Scientist: The target is a class I adenylate-forming enzyme family protein from Actinomycetes, and what we have may be only one domain of it.

Target sequence: MAVVRVYEDGRRAAPDHLAAKDGTEIGEVIVRSPKSAYGYIGRPDEEAANYRDGWLYIGDLATWDEQEYVTLVGRRDDMILSGGENVHPVQVEDVLTEHPGIADAVVVGAQDPEWGQLVTAYVIRKDAELTVADCERHCRSHPMLAAYKRPRAYRFVDSFPVTATGKKIHYLLREQAGHDLAEGLLERVR

Starting binder sequence: MSELERAVREQVEKYSRFADVSPVPSGSSEDEAVLKLKPRDPSELGGPEIYLRIRNPRARRRR

Modelled complex:
């Protein structure tokens, strides 16, 4: 198993282009797999697209360190490409949920002509008086969140779509974000 | 069943396709779980043993 680089343009890195083992660089998890192991599942086109030089790209994003710990941080499908930069939802969600007035947050990309995808936050409030301006100020003042990662659109919600097991369904919120942007239901910030 | 237990079960099912998966109780807590991945064939994971860390979604949000 290894963690390969995630390029800023969203290209998939070659198996020998490793992410730093510093516990902070987010990369894509690859596993060394014999071709026969996944050819048995009967998905040859997906297997071919995700198999390169004896490695399978399993769609998990992670950090890794010199102690051989691989820490899962998200899914490749949830990665946001904004202004030619990769934005990882978990980094933004973690910053948002540090705010005591936020119960939970999901960050997705909404399709935008200027940025490719507009960084969009769906927020469940703990404090009913929390405003979008409060969230924006919190993100802007955070030393570890670069400006291109900050949400430019917000919507307060009461719940997130979840699976039968209670796992948040990011792709449904990503689809909702495209609709909400088109319908003017997002509160935009500069 | 807790959100962490469900997350762990999902990863065990996924990674068991590539390795023998076992819990690491000493590396686990209410806030995160650690799984040891041991390849059945040394060539299957690109290395010997790997420690997969899964953080509790609830604990990550509640700092």
């Amino acid at each position: 198993m290894a963690v390969v680089r995630v390029y800023e343009d969203g290209r998939r890195a070659a198996p020998d282009h490793l992410a730093a083992k510093d516990g902070t660089e987010i990369g894509e998890v690859i596993v060394r797999s014999p071709k026969s192991a996944y050819g048995y599942i009967g998905r040859p086109d997906e297997e071919a697209a995700n198999y390169r030089d004896g490695w399978l790209y399993i769609g998990d994003l992670a950090t890794w360190d010199e102690q051989e710990y691989v820490t899962l941080v998200g899914r490749r499908d949830d990665m946001i490409l904004s202004g030619g930069e990769n934005v990882h939802p978990v980094q933004v969600e973690d910053v948002l949920t540090e705010h005591p007035g936020i119960a939970d947050a999901v960050v997705v990309g909404a399709q935008d002509p200027e940025w490719g995808q507009l960084v969009t936050a769906y927020v469940i409030r703990k404090d009913a008086e929390l405003t979008v301006a409060d969230c924006e100020r919190h993100c802007r003042s955070h030393p570890m969140l670069a400006a291109y990662k900050r949400p430019r659109a917000y919507r307060f919600v009461d719940s997130f779509p979840v699976t039968a097991t209670g796992k948040k369904i990011h792709y449904l919120l990503r689809e909702q974000a495209g609709h909400d942007l088109a319908e003017g239901l997002l509160e935009r910030v500069r | 069943m807790s959100e962490l237990e469900r997350a762990v079960r999902e990863q065990v099912e996924k990674y068991s396709r590539f390795a023998d998966v076992s819990p690491v109780p000493s590396g686990s807590s209410e806030d995160e779980a650690v799984l040891k991945l041991k390849p059945r064939d040394p060539s299957e994971l690109g290395g010997p043993e790997i420690y997969l860390r899964i953080r509790n979604p609830r604990a990550r949000r509640r700092r």

Nothing here is measured: the structures are predicted, and each call on binding rests on how the predicted interface scores. The first variant carries Gly27→Glu/Arg55→Pro, one mutation in a loop and one in strand 3 of the binder. How does it compare with the starting design?

Colleague: It is more likely to bind, by the model, so both mutations are carried forward. Gly27 makes no lasting contact with the target, whereas Glu27 hydrogen-bonds to the target's Tyr69 and lies against it. Arg55 only grazes the target's Thr71; Pro55 rests on Thr71 and Leu72. A plausible reason is that a compact, nonpolar side chain suits Leu72 better than a long charged one. There are small costs, since binder Val34 loses its packing on Tyr69 and Arg53 its hydrogen bond to Thr71. The two mutations come together, so neither can claim the gain.

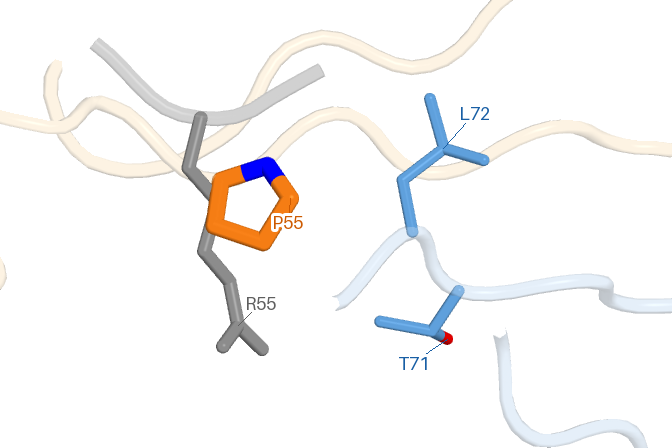
Arg55→Pro beside the target's Thr71 and Leu72, with the old side chain in gray, the new one in orange and the target's residues in blue. These views use one predicted model apiece and draw its polar contacts as dashes; a bond that most other predictions lack is treated as absent in the text.

Scientist: Next is Ile50→Leu/Tyr51→Phe, two neighbors in strand 3. Does that improve on the current lead?

Colleague: No, this variant is computed to be unfavorable, and the current lead stays. Ile50 sits against the target's Met1 and Val70; Leu50 keeps Met1 but trades Val70 for Glu68. Residue 51 pairs through its backbone with Glu68 and Val70 and lies on Tyr69, and Phe51 does all of this too. The likelier weakness is therefore at position 50, where a greasy side chain swaps a greasy neighbor for a charged one. That is an inference, as the mutations aren't separated.

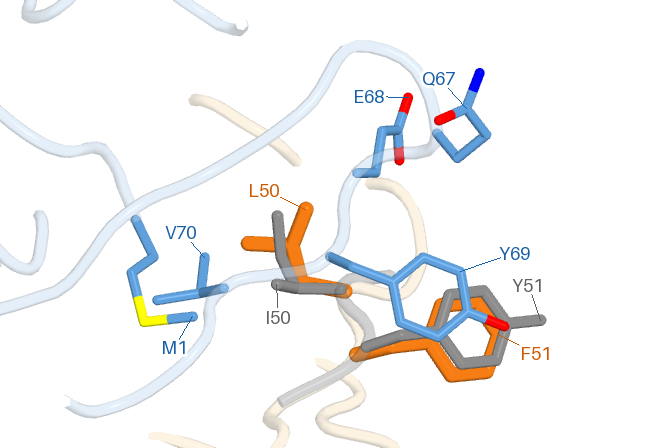
Tyr51→Phe and Ile50→Leu, with the target's Met1, Gln67, Glu68, Tyr69 and Val70.

Scientist: What about Glu10→Asp/Arg53→Tyr? The first is in helix 1, the second in strand 3.

Colleague: It is far less likely to bind, by the model, and neither mutation is kept. In the current lead, Glu10 forms a salt bridge with the target's Lys167. Arg53 lies over Tyr69 and Thr71 while its backbone bonds to Val70 and Leu72. For the variant, the prediction settles on no dependable placement, so there are no new contacts to compare. Asp10 keeps the negative charge, while Tyr53 gives up a positive one, which makes position 53 the first suspect, though this variant alone can't prove it.

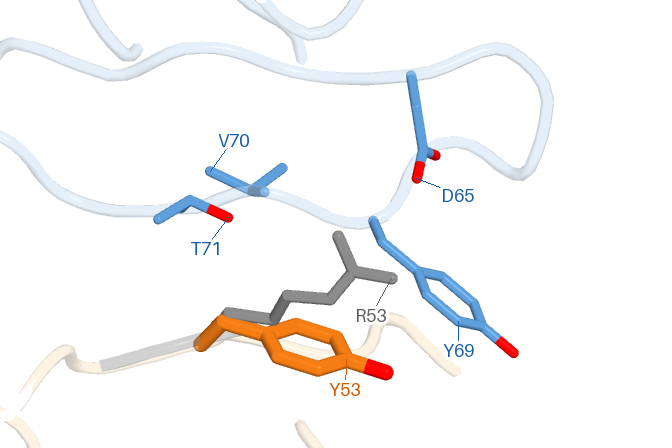
Arg53→Tyr, with the target's Asp65, Tyr69, Val70 and Thr71.

Scientist: Then Ala19→Phe/Arg61→Ser, with position 19 in strand 1 and position 61 in helix 2?

Colleague: The model makes this one more likely to bind, and both mutations join the current lead. Ala19 has no steady partner on the target, but Phe19 packs against Met1 and Val31. Arg61 lies along Thr97 with the like-charged Lys168 nearby; Ser61 just brushes Thr97 and Asp104. The gain may come from the added aromatic surface, from removing a positive charge near a lysine, or from both. Elsewhere, Leu37 of the binder picks up Met1, while Leu45 lets go of it.

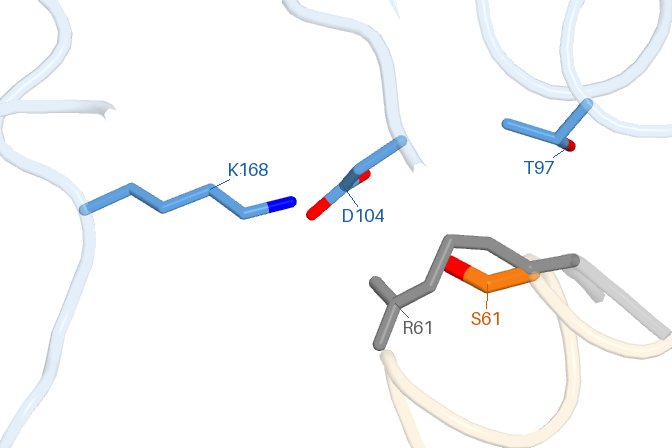
Arg61→Ser, with the target's Thr97, Asp104 and Lys168.

Scientist: Glu10→Asp returns, now with Arg63→Lys in the loop at the binder's end. Any change?

Colleague: Essentially none: the variant is computed to be about as favorable as the current lead, which stays as it is. Asp10 still forms the salt bridge with the target's Lys167, so the shorter acid seems able to do the same job. Arg63 only skims Glu98, and Lys63 has no lasting contact at all. Since Glu10→Asp is tolerated here, suspicion over the earlier failure with Arg53→Tyr shifts further toward Tyr53.

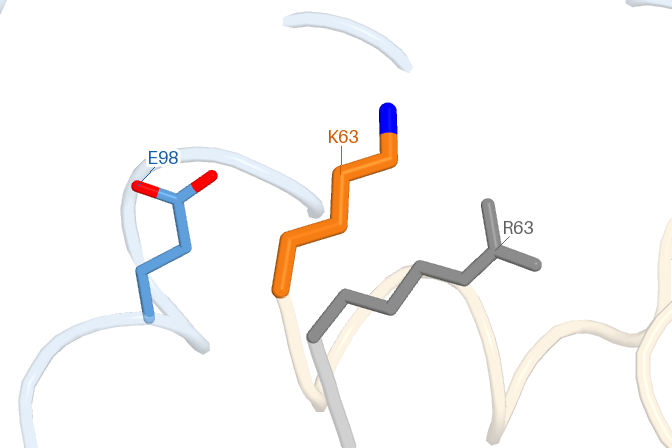
Arg63→Lys, with the target's Glu98.

Scientist: Now Leu52→Lys/Ile54→Val, both in strand 3. How does the model see it?

Colleague: As far less likely to bind; the current lead is unchanged. Leu52 packs on the target's Val70 and Leu72. Lys52 abandons both and forms a salt bridge with Asp60 instead. Ile54 has only a glancing touch on Leu72, and Val54 loses it. The probable reason is that a charged side chain replaces a greasy one beside greasy neighbors, and the new salt bridge doesn't make up for it. Val54 may add to the loss, but it had little contact to lose.

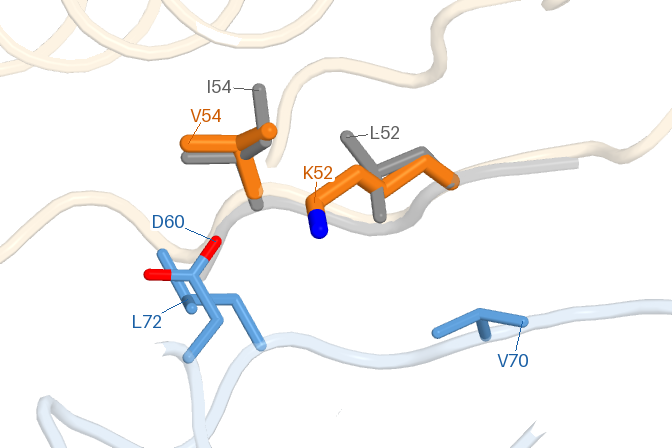
Leu52→Lys and Ile54→Val, with the target's Asp60, Val70 and Leu72.

Scientist: Arg17→Met/Glu49→Ser comes next, one in helix 1 and one in a loop. Better or worse?

Colleague: Neither; by the model it is just as likely to bind, and nothing is carried forward. The side chain of Arg17 hydrogen-bonds to the backbone of the target's Ala37. Met17 gives that up and lies against Tyr40 and Ile41, so a polar contact is exchanged for nonpolar ones, which may roughly balance. Position 49 has a marginal touch on Glu68 with either residue. Leu37 of the binder also loses Met1, without a visible penalty.

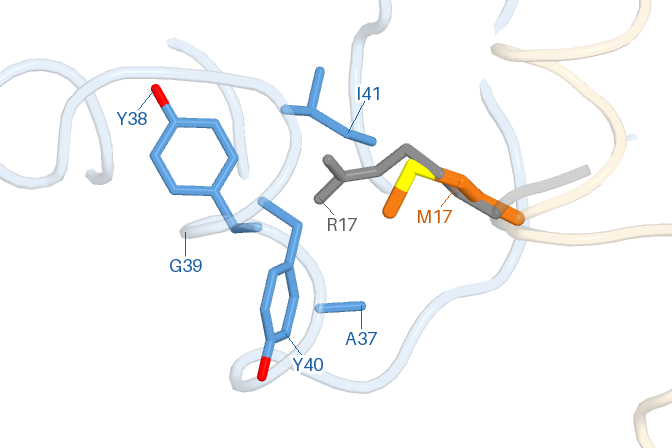
Arg17→Met, with the target's Ala37, Tyr38, Gly39, Tyr40 and Ile41.

Scientist: And Tyr51→Asn/Pro55→Leu, back in strand 3?

Colleague: It is computed to be no more and no less favorable, so the current lead holds. Asn51 keeps both backbone hydrogen bonds, to the target's Glu68 and Val70, and still packs on Tyr69. Those backbone bonds don't depend on the side chain, which probably explains why the change is tolerated. Leu55 stays on Thr71 but loses Leu72. Arg53 meanwhile regains a hydrogen bond to Thr71, and Arg17 reaches Tyr40.

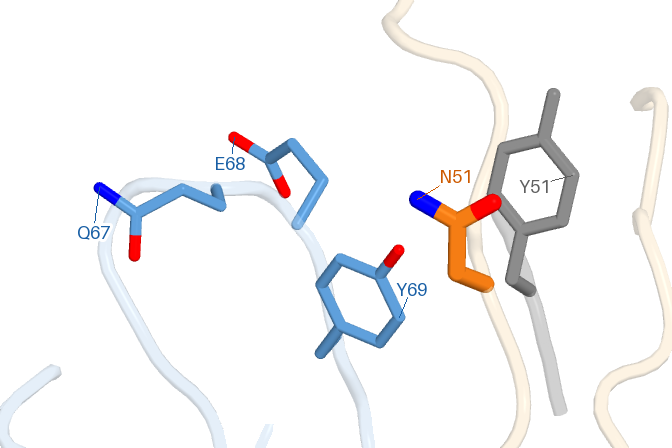
Tyr51→Asn, with the target's Gln67, Glu68 and Tyr69.

Scientist: Try Asp41→Asn/Glu49→Ser, two loop positions that each lose a negative charge. What does the model say?

Colleague: That binding is about equally likely, so neither mutation is adopted. Asp41 packs against the target's Arg32, while Asn41 drifts to a faint touch on Pro34. Losing a negative charge beside an arginine might be expected to hurt, but the prediction shows no real cost. Ser49, like Glu49, has only slight contact with Glu68. Leu37 loses Met1 here as well.

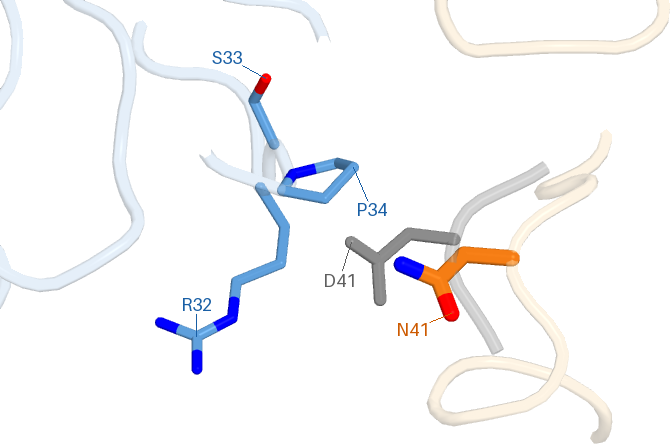
Asp41→Asn, with the target's Arg32, Ser33 and Pro34.

Scientist: What happens with Arg17→Pro/Tyr51→Lys, in helix 1 and strand 3?

Colleague: Little changes: the variant is computed to be on a par with the current lead, which remains. Pro17 has no lasting contact, so the hydrogen bond to the backbone of the target's Ala37 is gone. Lys51 preserves the backbone pairing with Glu68 and Val70 and the packing on Tyr69. Nearby in helix 1, Lys14 gains packing on Ile58 and Asp60, and Tyr15 on Val31, which may offset the loss at position 17.

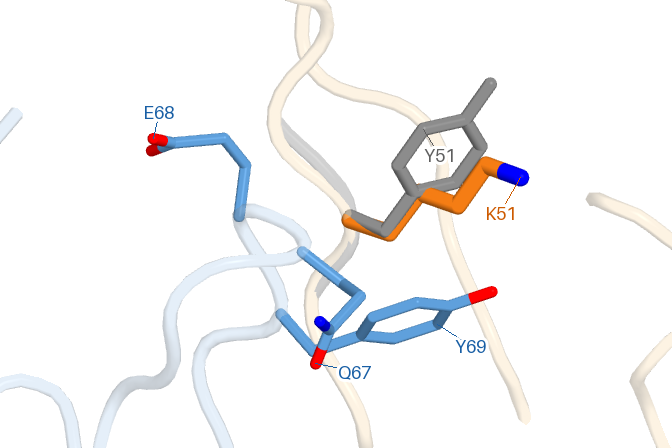
Tyr51→Lys, with the target's Gln67, Glu68 and Tyr69.

Scientist: Pro48→Gly/Tyr51→Arg puts a smaller residue in the loop and a positive charge in strand 3. Does it help?

Colleague: It neither helps nor harms, by the model, and the current lead stands. Pro48 rests on the target's Glu68, and Gly48, with no side chain to offer, has no steady contact. Arg51 holds the same backbone bonds and the same place on Tyr69 as the tyrosine. Pro55 loses Thr71 too, so the contacts alone would suggest a slight loss that the prediction doesn't show.

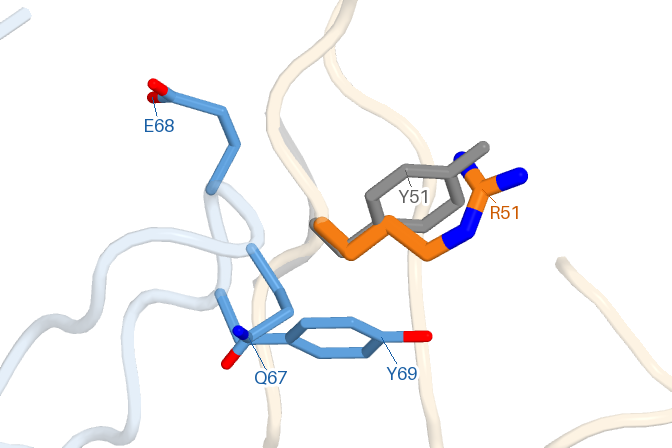
Tyr51→Arg beside the target's Gln67, Glu68 and Tyr69.

Scientist: Now Tyr15→Glu/Glu44→Leu, the first in helix 1 and the second in a loop. Where does that land?

Colleague: Much lower: the variant is far less likely to bind, by the model, and is dropped. Tyr15 packs on the target's Met1 and Ile58 and hydrogen-bonds to Asp60. Glu44 lies on Arg32, and its side chain hydrogen-bonds to the backbone of Met1. The variant has no trustworthy predicted placement, so its own contacts can't be read. One likely problem is that Glu15 would bring a negative charge toward Asp60, and Leu44 also gives up a charge suited to Arg32. The two effects can't be separated.

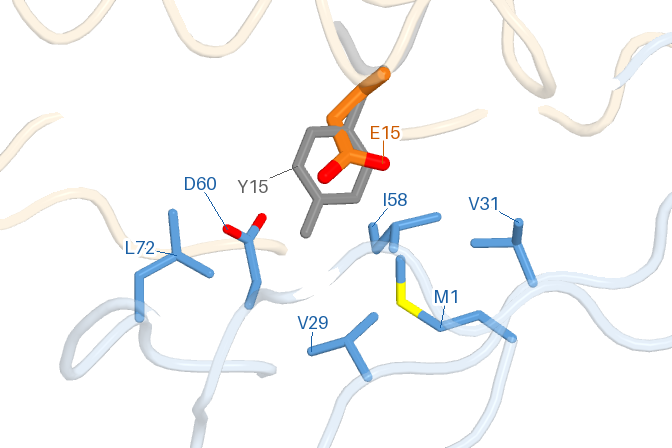
Tyr15→Glu, laid onto the earlier design's pose, with the target's Met1, Val29, Val31, Ile58, Asp60 and Leu72.

Scientist: How about Leu4→Phe/Tyr51→Arg, with position 4 early in helix 1?

Colleague: The model sees no meaningful difference, so the current lead is kept. Position 4 has no steady contact with the target as leucine or as phenylalanine, so extra bulk there has nothing to press on. Arg51 again maintains the backbone bonds and the contact with Tyr69. Arg60 of the binder loses its packing on Val90, without visible effect on the outcome.

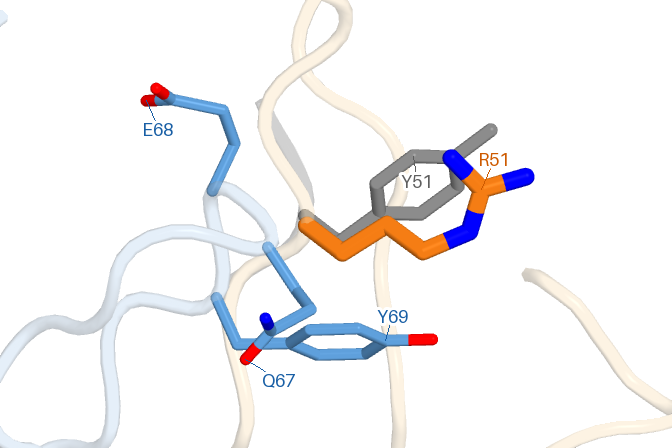
Tyr51→Arg from the variant with Leu4→Phe, with the target's Gln67, Glu68 and Tyr69.

Scientist: And Glu5→Leu/Tyr51→Lys, a charge removed from helix 1 and one added to strand 3?

Colleague: This variant is computed to be as favorable as the current lead, no more, and isn't adopted. Neither Glu5 nor Leu5 meets the target in a lasting way, which fits the flat result. Lys51 retains the contacts of Tyr51. Arg17 gains Tyr40 and Pro55 loses Thr71, two small shifts in opposite directions.

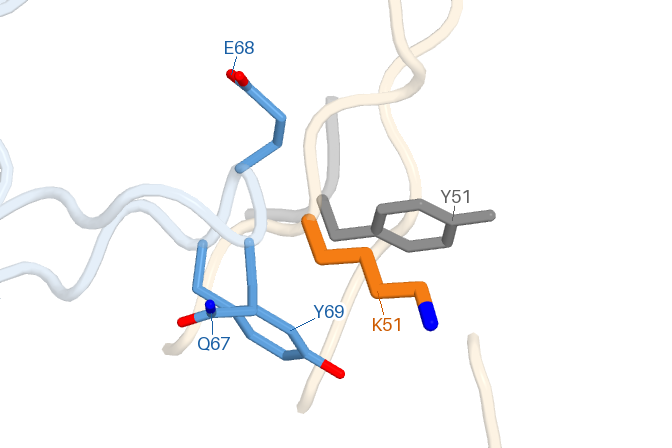
Tyr51→Lys from the variant with Glu5→Leu, with the target's Gln67, Glu68 and Tyr69.

Scientist: Lys14→Arg/Tyr51→Lys keeps the positive charge in helix 1. Does the model notice?

Colleague: Hardly; binding is predicted to be about as likely, and the current lead is unchanged. Arg14 forms the same salt bridge with the target's Asp60 and sits near the same like-charged Arg75. The matching charge probably explains the tie at position 14. Lys51 once more keeps its place, and Ser61 gains some packing on Thr97.

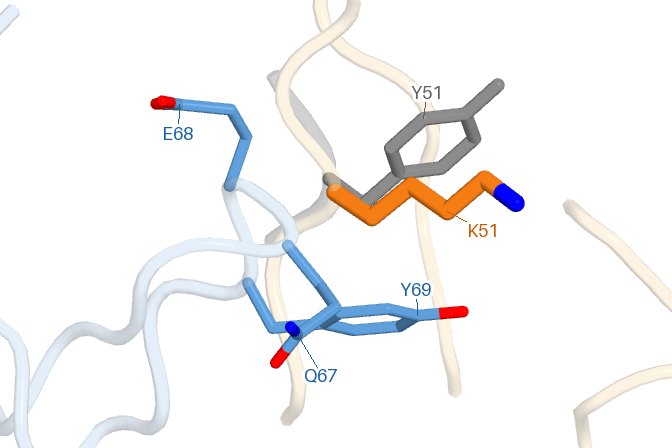
Tyr51→Lys from the variant with Lys14→Arg, with the target's Gln67, Glu68 and Tyr69.

Scientist: Glu27→Asp/Val34→Ala trims two side chains, one in a loop and one in strand 2. What does that do?

Colleague: It is computed to be unfavorable, so Glu27 and Val34 stay. Asp27 still hydrogen-bonds to the target's Tyr69 but no longer packs on it. Val34 has a light touch on the same tyrosine, and Ala34 has none. The likely reason is size: two shorter side chains cover less of Tyr69. Which one matters more is left open.

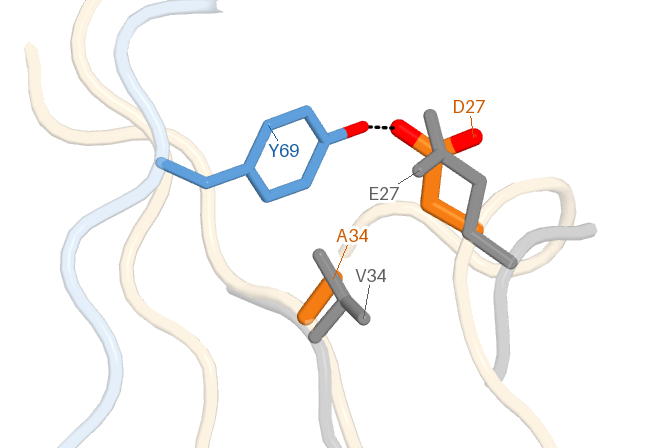
Glu27→Asp and Val34→Ala, with the target's Tyr69.

Scientist: Then Glu10→Asp/Tyr51→His, in helix 1 and strand 3?

Colleague: It comes out level with the current lead, by the model, and nothing is carried forward. This time Asp10 has only a weak contact with the target's Lys167 instead of a clear salt bridge. His51 keeps the backbone bonds to Glu68 and Val70 and the packing on Tyr69. Ser61 gains Thr97, which might compensate a little.

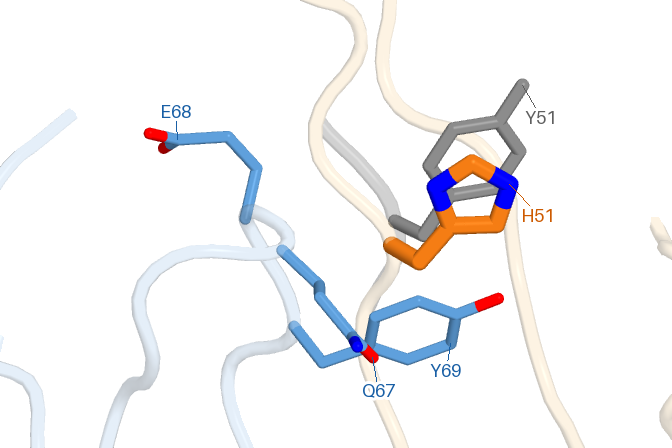
Tyr51→His, with the target's Gln67, Glu68 and Tyr69.

Scientist: And Leu37→Val/Leu52→Phe, swapping greasy residues for greasy ones in strands 2 and 3?

Colleague: It is less likely to bind, by the model, and the current lead keeps both leucines. Leu37 packs on the target's Met1, which Val37 scarcely reaches. Phe52 stays on Val70 but exchanges Leu72 for Met1. Glu27 also loses its packing on Tyr69, while Tyr15 gains Val29. Both new residues are nonpolar, so the difference is probably one of size and fit, with no telling which position costs more.

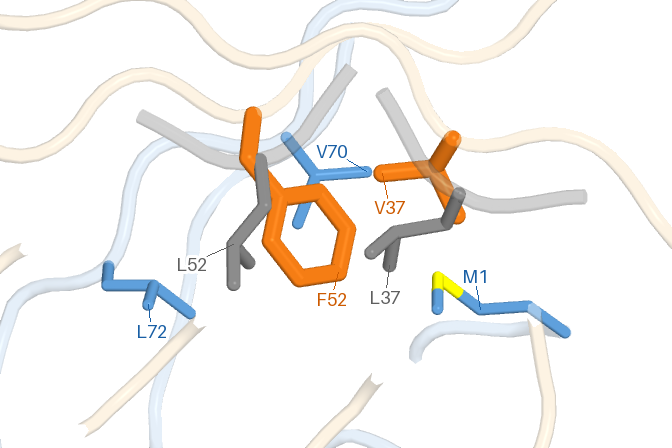
Leu52→Phe and Leu37→Val, with the target's Met1, Val70 and Leu72.

Scientist: So which design stands as the overall best?

Colleague: The one with Gly27→Glu, Arg55→Pro, Ala19→Phe and Arg61→Ser. It is computed to be far more favorable than the starting design, with a confidently predicted interface.

Final binder sequence: MSELERAVREQVEKYSRFFDVSPVPSESSEDEAVLKLKPRDPSELGGPEIYLRIPNPRARSRR

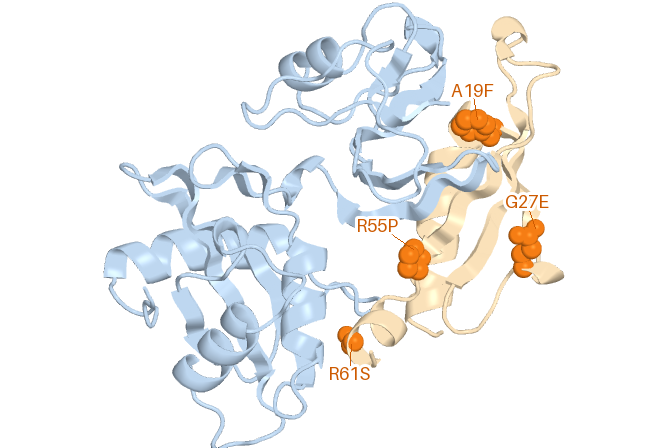
The whole final complex, with the target in pale blue, the binder in pale orange and the side chains that differ from the start as orange spheres.

Scientist: What does this target want from a binder, then?

Colleague: The predictions favor a strand that pairs with the target's Glu68 and Val70 through its backbone, flanked by a helix. In that strand, position 52 wants leucine: lysine sits in a far weaker variant and phenylalanine in a weaker one, each with a partner mutation. Keep Ile50 and Arg53 as well, though the evidence comes from paired changes. Position 55 favors a compact nonpolar residue, proline or perhaps leucine. Position 51 is forgiving, as asparagine, lysine, arginine and histidine all come out level; phenylalanine appears only in a losing pair.

On the helix, position 14 needs a positive charge for Asp60, and lysine or arginine will do. Position 10 suits an acid facing Lys167. Tyr15 is best left alone, because it serves both the greasy patch of Met1 and Ile58 and the polar Asp60. Phe19 adds to the cover over Met1 and Val31, and Leu37 seems to help there. Glu27 looks like a good length for Tyr69, and Glu44 suits Arg32 and Met1.

What to avoid is a charge against Val70 and Leu72, probably a negative one near Asp60, and perhaps a positive one near Lys168. Positions 4, 5, 17, 41, 48 and 49 tolerate the changes tried, so they offer room for other needs, but little predicted gain in binding.